User: What is the target, and where does the binder sit?

Target sequence: MSELIREANSEDYADVIRVWEASVRATHHFLDPEDITFYKSIIPEALPQVKLFIYESEGHTAGFMGISGNTLDMLFIDPDHRRKGIGSKLFQYAQSTFGISKVDVNEQNQQAVDFYLKTGFVQTGRRATDDFGKTYPILEMTLGTKQ

Starting binder, a 71-residue minibinder: MLKRPKWLTDEFFEKVKEKAKEFIKRWLKRMRREGKLKVSDEEFERLLRFFYPNIEFIVLSLINKFQLNQI

Computed backbone of the complex, before any changes:
């Protein structure tokens, strides 16, 4: 039995894409199916553009994250492995290794908003996008400042 | 203000623009079929001519609509 965070290689991409789709379909009901089809068409080429880490649990990819410099671009957890602290462990790794202090999150994804609030982030801004007559508010969140 | 993430390189952006054009065309066709967009063929083509020059903004809007750092 092993739990570890490691950098992904190209052999991991298929599992990462499967986890991405499962997570999005479970958590992003506010997106139209055609929107998900669009994102699914670009994600495979986005993966090699980031520093990609996976959380491996008993030989399975249970979650992953993508990082560019000090920006957290991607963080997704397999819905079958939720409530095991995997998101927190991945995020703590990202904070300690890359100094992540800002995230943008869909306001309509309450699970993600709650997660970032619990980890010490506070809302410091808000922006909305108009897309074909729909509004998708984005919360701009910053890690609470100590000194 | 819309942000361009670092993973959206110039080369990749050109590919995403083409996918977004296909997405808009499919979206507009669906709206016509559902009766939500009542336009002639000429008016439909005029809508495409309106959207395509703004394709970079539309791509960034689509990318910003769904934040990839979701739990």
């Amino acid at each position: 039995m092993s739990e570890l965070i490691r950098e992904a290689n190209s052999e991991d991409y298929a599992d990462v894409i499967r986890v991405w789709e499962a997570s999005v379909r479970a958590t992003h009901h506010f997106l139209d199916p055609e929107d998900i089809t669009f994102y699914k068409s670009i994600i495979p080429e986005a993966l090699p553009q980031v520093k990609l880490f996976i959380y491996e649990s008993e030989g399975h990819t249970a979650g992953f994250m993508g990082i560019s410099g000090n920006t957290l671009d991607m963080l997704f957890i397999d819905p079958d492995h939720r409530r095991k602290g995997i998101g927190s462990k991945l995020f703590q790794y990202a904070q300690s290794t890359f100094g992540i202090s800002k995230v943008d999150v869909n306001e309509q994804n309450q699970q993600a908003v709650d997660f970032y609030l619990k980890t010490g982030f506070v809302q410091t801004g808000r922006r909305a996008t108009d897309d074909f007559g729909k509004t998708y508010p984005i919360l701009e969140m910053t890690l609470g400042t100590k000194q | 203000m819309l942000k361009r993430p670092k993973w959206l390189t110039d080369e990749f952006f050109e590919k995403v623009k083409e996918k977004a054009k296909e997405f808009i065309k499919r979206w507009l066709k669906r709206m016509r079929r559902e009766g939500k967009l009542k336009v002639s063929d000429e008016e439909f083509e005029r809508l495409l001519r309106f959207f395509y020059p703004n394709i970079e903004f539309i791509v960034l809007s689509l990318i910003n609509k769904f934040q990839l750092n979701q739990i």

Advisor: The target is a bacterial GNAT family N-acetyltransferase, an enzyme that transfers acetyl groups. The binder's first helix lies along a target helix carrying E34, F38, I42 and E45. Its C-terminal loop reaches a largely hydrophobic region around the target's W20, Y39 and F76, and pairs backbones with the strand holding L75. Every structure and binding effect described here is a computational prediction, with no measurement behind it.

User: What happens when the binder takes I24L, W27L and F66L together?

Advisor: This design underperforms the start in silico. F66, in the C-terminal loop, rests against the target's W20, V24, H28, L31, Y39 and F76, whereas leucine keeps only W20 and Y39. In the first helix, position 27 trades target F132 for E34, and position 24 grazes F132 either way. The thinner packing at 66 may matter, but no mutation is isolated. The start remains the current lead.

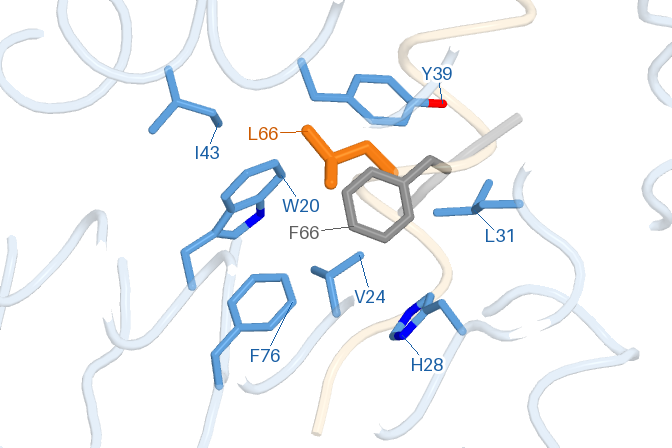
F66L near target W20, Y39 and F76, with the old side chain gray, the new one orange and target residues blue. Only one of the repeated predictions is pictured each time, with dashes for its possible hydrogen bonds; the text counts only contacts that most of the models share.

User: How about K3G, R30Y and N64D?

Advisor: Predicted binding is greatly reduced, and no reliable pose emerges. In the start, binder K3 forms a salt bridge with target D104, R30 forms one with target E34, and N64 hydrogen-bonds to target R127. Glycine and tyrosine cannot supply those positive charges, though the blame cannot be divided. None of these mutations is kept.

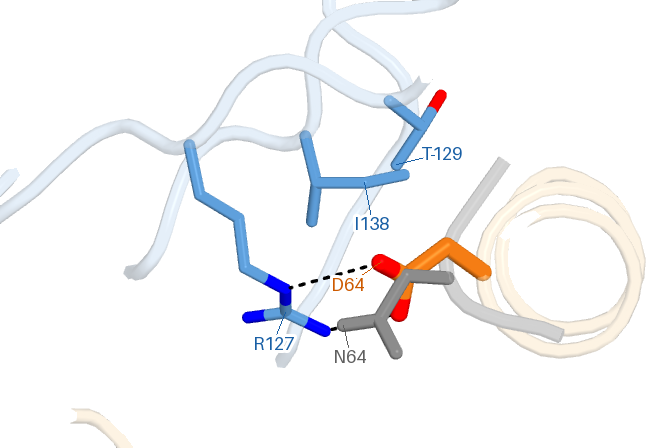
N64D beside target R127, T129 and I138.

User: And R30K with F66I and L68G?

Advisor: Predicted affinity is lower than for the start, and the binder's placement is uncertain. Lysine preserves the charge at 30 and isoleucine keeps 66 hydrophobic, but glycine removes the side chain that L68 sets against target I43, M74 and F76. That is a plausible cost, unconfirmed without a trustworthy structure. The start stays.

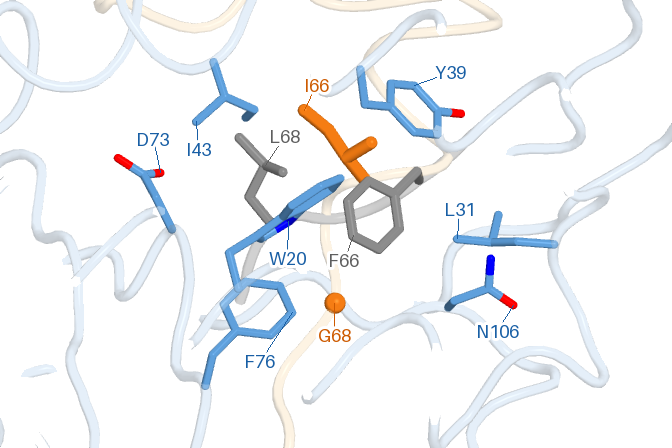
F66I and L68G among target W20, Y39, I43 and F76.

User: What does F23Y do alone?

Advisor: It outperforms the start in silico and becomes the current lead. In the first helix, F23 touches target E34, F38 and F132. Tyrosine keeps E34 and F38, gives up F132, and adds hydrogen bonds to target D35 and D131. A ring tipped with a hydroxyl probably suits this spot, where an aromatic surface borders acidic side chains.

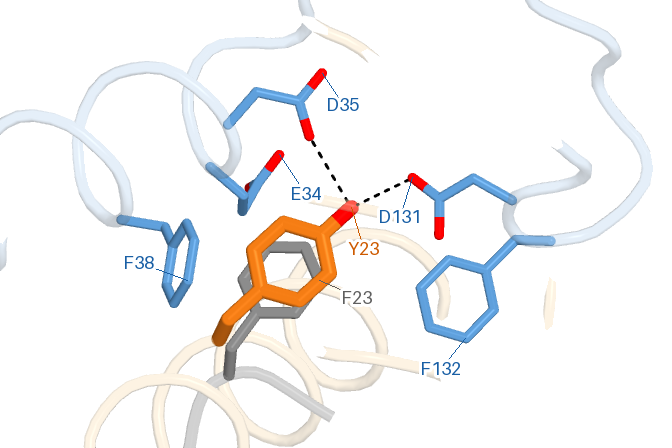
F23Y with target E34, D35, F38 and D131.

User: What comes of adding F12Q, A20L and N69L?

Advisor: The design underperforms the current lead by a wide margin in silico, with no dependable pose. Binder F12 lies on target I42, E45 and A46, a patch that polar glutamine may cover poorly. A20 only brushes target F38, and N69 only brushes L75 and F76 in this model, so contacts say little about those mutations. All are dropped.

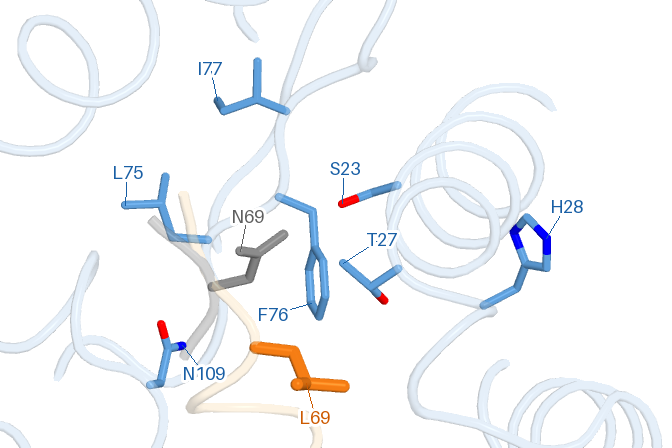
N69L near target H28, L75 and F76.

User: What about K19D, R26N and L68W?

Advisor: Predicted binding is improved, making this the current lead. L68 touches only target M74 in the preceding model, while tryptophan covers M74 and F76 and restores the backbone hydrogen bond with L75 seen in the start. In the first helix, D19 keeps target F38, loses I42 and now hydrogen-bonds to S41. Position 26 hardly reaches the target before or after. The larger ring may fill the site better, but the credit belongs to the set.

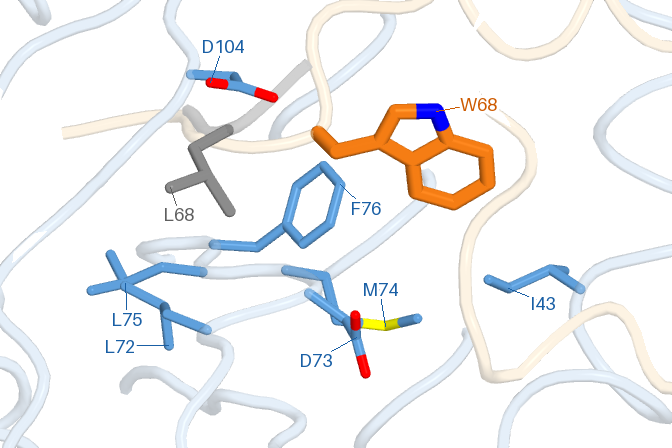
L68W beside target M74, L75 and F76.

User: Suppose R30Y, F66I and Q67L go in next.

Advisor: Predicted affinity is much lower, and the model cannot place the binder with confidence. In the current lead, R30 forms salt bridges with target D32 and E34, Q67 hydrogen-bonds to target N109, and F66 nestles against W20 and its neighbours. Losing the charge or the amide could hurt, but the effects are entangled. The current lead is unchanged.

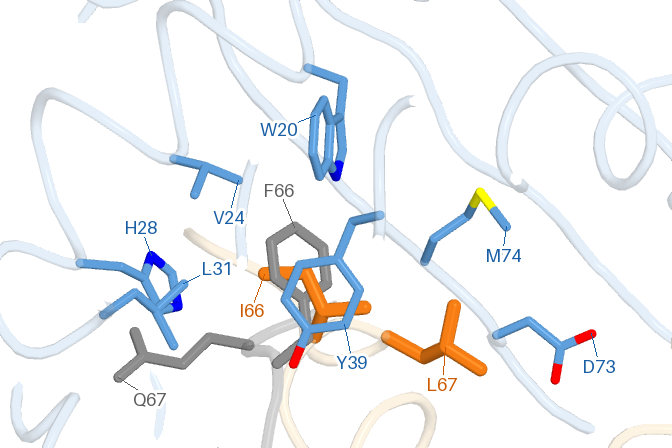
F66I and Q67L near target W20, V24, H28 and Y39.

User: What is the effect of W68A?

Advisor: Predicted binding is sharply reduced, so tryptophan stays. Alanine retains the backbone bond to target L75 and some contact with F76, but loses M74. Binder W7 also comes away from target D73 and M74. Backbone pairing alone appears insufficient, and the bulky ring may support neighbouring contacts as well as its own.

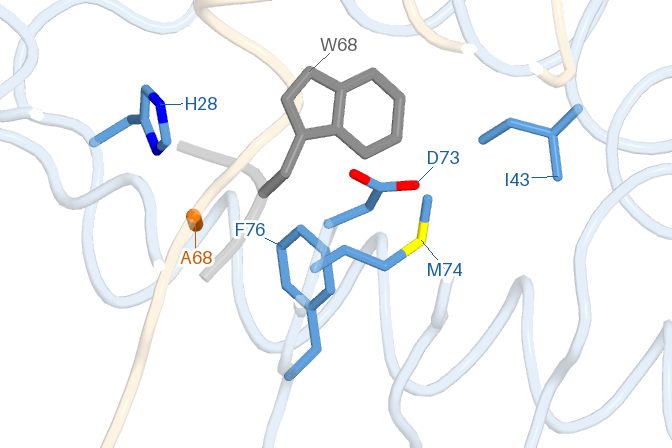
W68A with target M74 and F76.

User: And L62I?

Advisor: It underperforms badly in silico and is not kept. In the third helix, both residues touch target F38 and hydrogen-bond through the backbone to Y39, and isoleucine even adds packing on Y39. The contacts don't explain the drop. Isoleucine branches closer to the backbone, which might fit this helical position poorly.

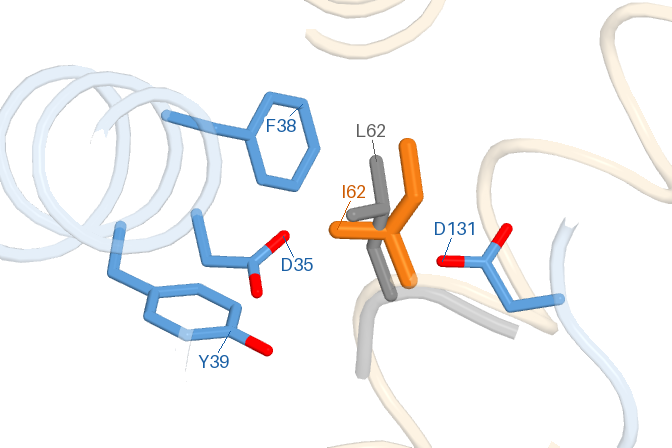
L62I next to target F38 and Y39.

User: How does N69L fare by itself?

Advisor: Predicted affinity is far lower, with no credible pose, so N69 remains. In the current lead, this loop residue touches and hydrogen-bonds to target Y116, while its backbone bonds to N109. Leucine is similar in size but lacks the amide, which suggests a need for polarity here. This mutation may also have contributed to the earlier result with F12Q and A20L.

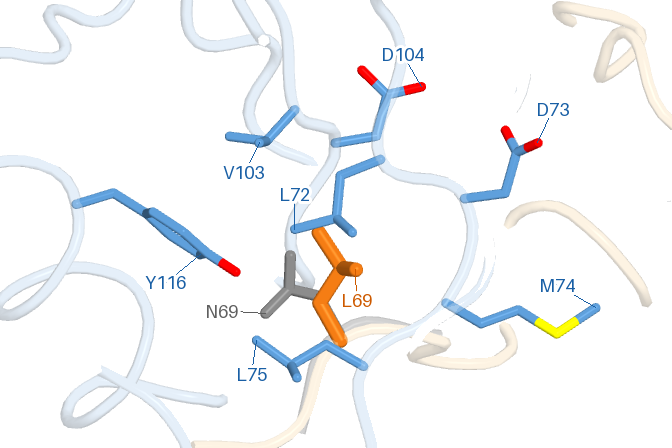
N69L among target L75, D104 and Y116.

User: What does Q70N give?

Advisor: Predicted binding is strongly reduced, and glutamine stays. Asparagine preserves the hydrogen bond to target T27, the backbone pairing with L75 and contact with F76, and adds a bond to S23. However, it stops packing against T27, while binder Q67 loses target H28 and W68 loses target M74. The shorter side chain may pull the loop out of position to reach its partners.

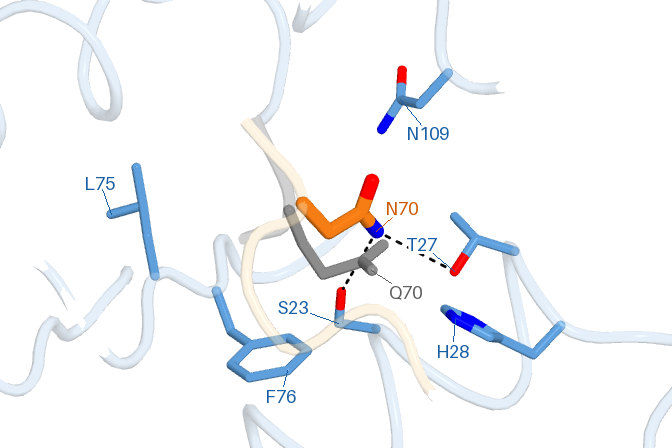
Q70N with target S23, T27, L75 and F76.

User: What about F66I alone?

Advisor: Predicted affinity is higher, and this design takes over as the current lead. Isoleucine keeps target W20, V24, H28 and Y39 and exchanges F76 for L31. Binder W68 gains target I43 and K6 gains a hydrogen bond to target T71, although N64 loses its bond to target R127. This particular branched shape may let the loop settle better. The earlier designs containing F66I probably suffer from their other mutations, though their backgrounds differ too.

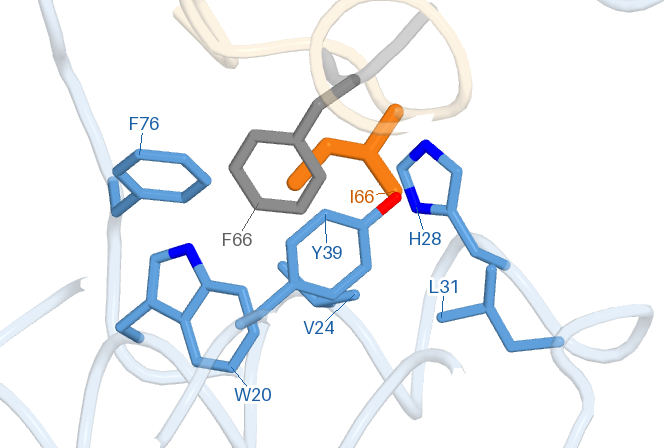
F66I surrounded by target W20, V24, H28, L31 and Y39.

User: And K65R?

Advisor: The design underperforms in silico, so lysine is retained. K65, in the third helix, lies against target F30, L31 and D35 and forms a salt bridge with D35. Arginine keeps that bridge, adds one to D131 and reaches Y136, but leaves L31 and no longer packs on D35. An extra charge pair seemingly does not make up for the altered fit.

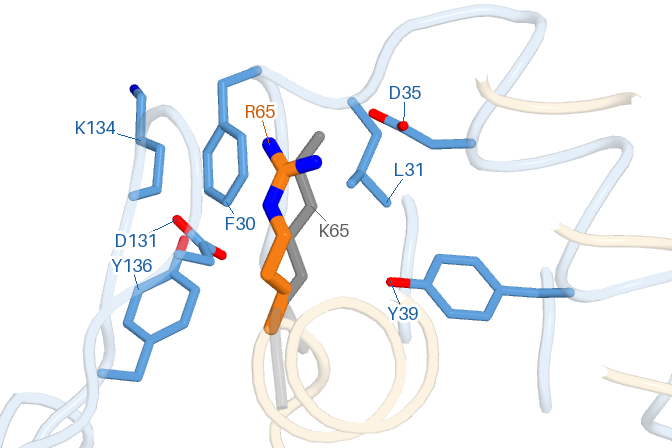
K65R near target F30, L31, D35 and D131.

User: What happens with K3D, K6H and W27N?

Advisor: Predicted binding is heavily reduced, and the current lead stands. In the N-terminal loop, D3 removes a like-charge pairing with target R127 but creates one with E140. H6 touches target T71 without lysine's hydrogen bond to it or contact with S68. N27 still meets target E34 but lacks tryptophan's hydrogen bond to D32. Any of these could contribute.

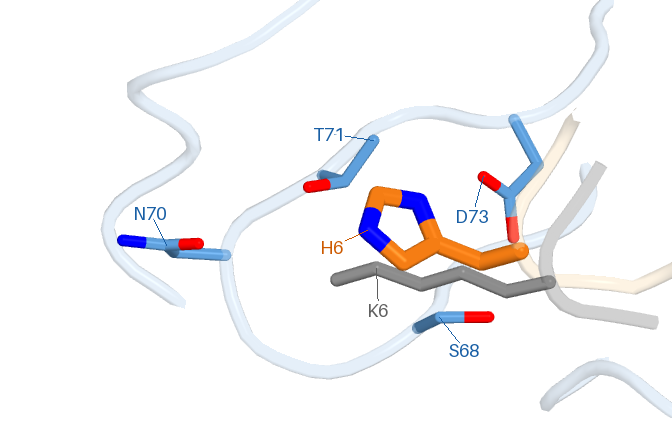
K6H beside target S68 and T71.

User: How do I66M, Q67S and W68A do together?

Advisor: Predicted affinity falls far below that of the current lead, so none is adopted. Methionine keeps isoleucine's partners and adds target F76. Serine leaves target H28 and hydrogen-bonds to N106. Alanine holds only target M74, losing I43, F76 and the backbone bond to L75. W68A is the likeliest cause, given its large penalty alone, while the other effects remain unresolved.

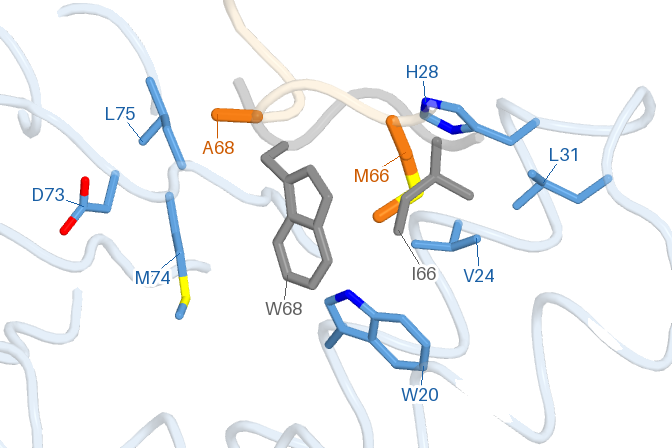
I66M and W68A near target W20, H28, M74 and L75.

User: What does M1W change?

Advisor: Predicted binding is essentially unchanged, and methionine stays. At the binder's N-terminus, M1 only skims target R127 and A128, and tryptophan finds no lasting partner. A large hydrophobic side chain apparently adds little with no surface to rest on.

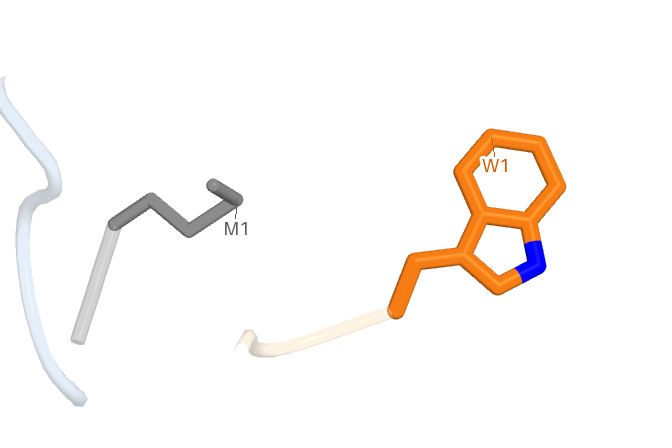
M1W, with the old binder laid onto the new pose and no target residue close enough to draw.

User: And R30H?

Advisor: This design greatly underperforms in silico, so R30 is kept. From the first helix, arginine forms salt bridges with target D32 and E34. Histidine, shorter and mostly neutral, scarcely reaches E34, and binder W27 also loses its hydrogen bond to D32. This acidic patch seems to need both reach and positive charge.

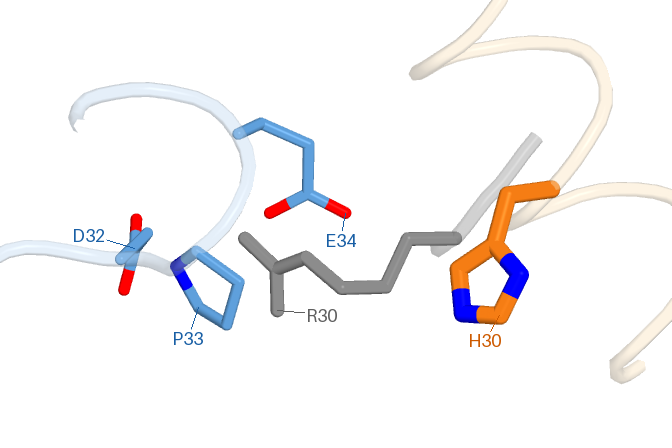
R30H with target D32, P33 and E34.

User: Which design is best overall?

Advisor: The one carrying K19D, F23Y, R26N, F66I and L68W. Its predicted binding is greatly improved over the start, and its modelled interface is confident.

Final binder sequence: MLKRPKWLTDEFFEKVKEDAKEYIKNWLKRMRREGKLKVSDEEFERLLRFFYPNIEFIVLSLINKIQWNQI

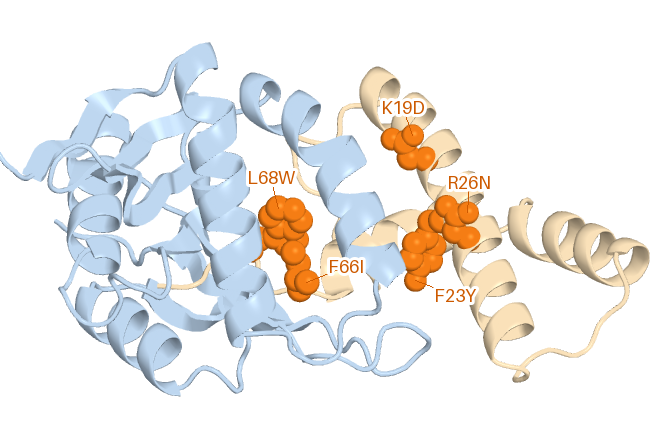
The final complex, with the target pale blue, the binder pale orange and side chains that differ from the start as orange spheres.

User: So what does this target want from a binder?

Advisor: The predictions favor a closely fitted C-terminal loop. That means isoleucine at 66 against target W20, V24, L31 and Y39, and a bulky residue such as tryptophan at 68 over I43, M74 and F76. They favor polar N69 facing target Y116 and the length of Q70 near T27, with the backbones of 68 and 70 bonded to target L75. Just before the loop, leucine is preferred at 62 and lysine at 65.

Along the first helix, they favor tyrosine at 23 beside target D35 and F38, and arginine at 30 facing D32 and E34. Binder W7, F12, V16 and I71 add hydrophobic packing, but none is tested alone, and position 1 appears tolerant.

The predictions argue against shrinking 68 or 70, putting leucine at 69, or placing histidine at 30. They also warn against assuming a conservative swap is safe, since L62I, K65R and Q70N each add a contact yet lower predicted affinity.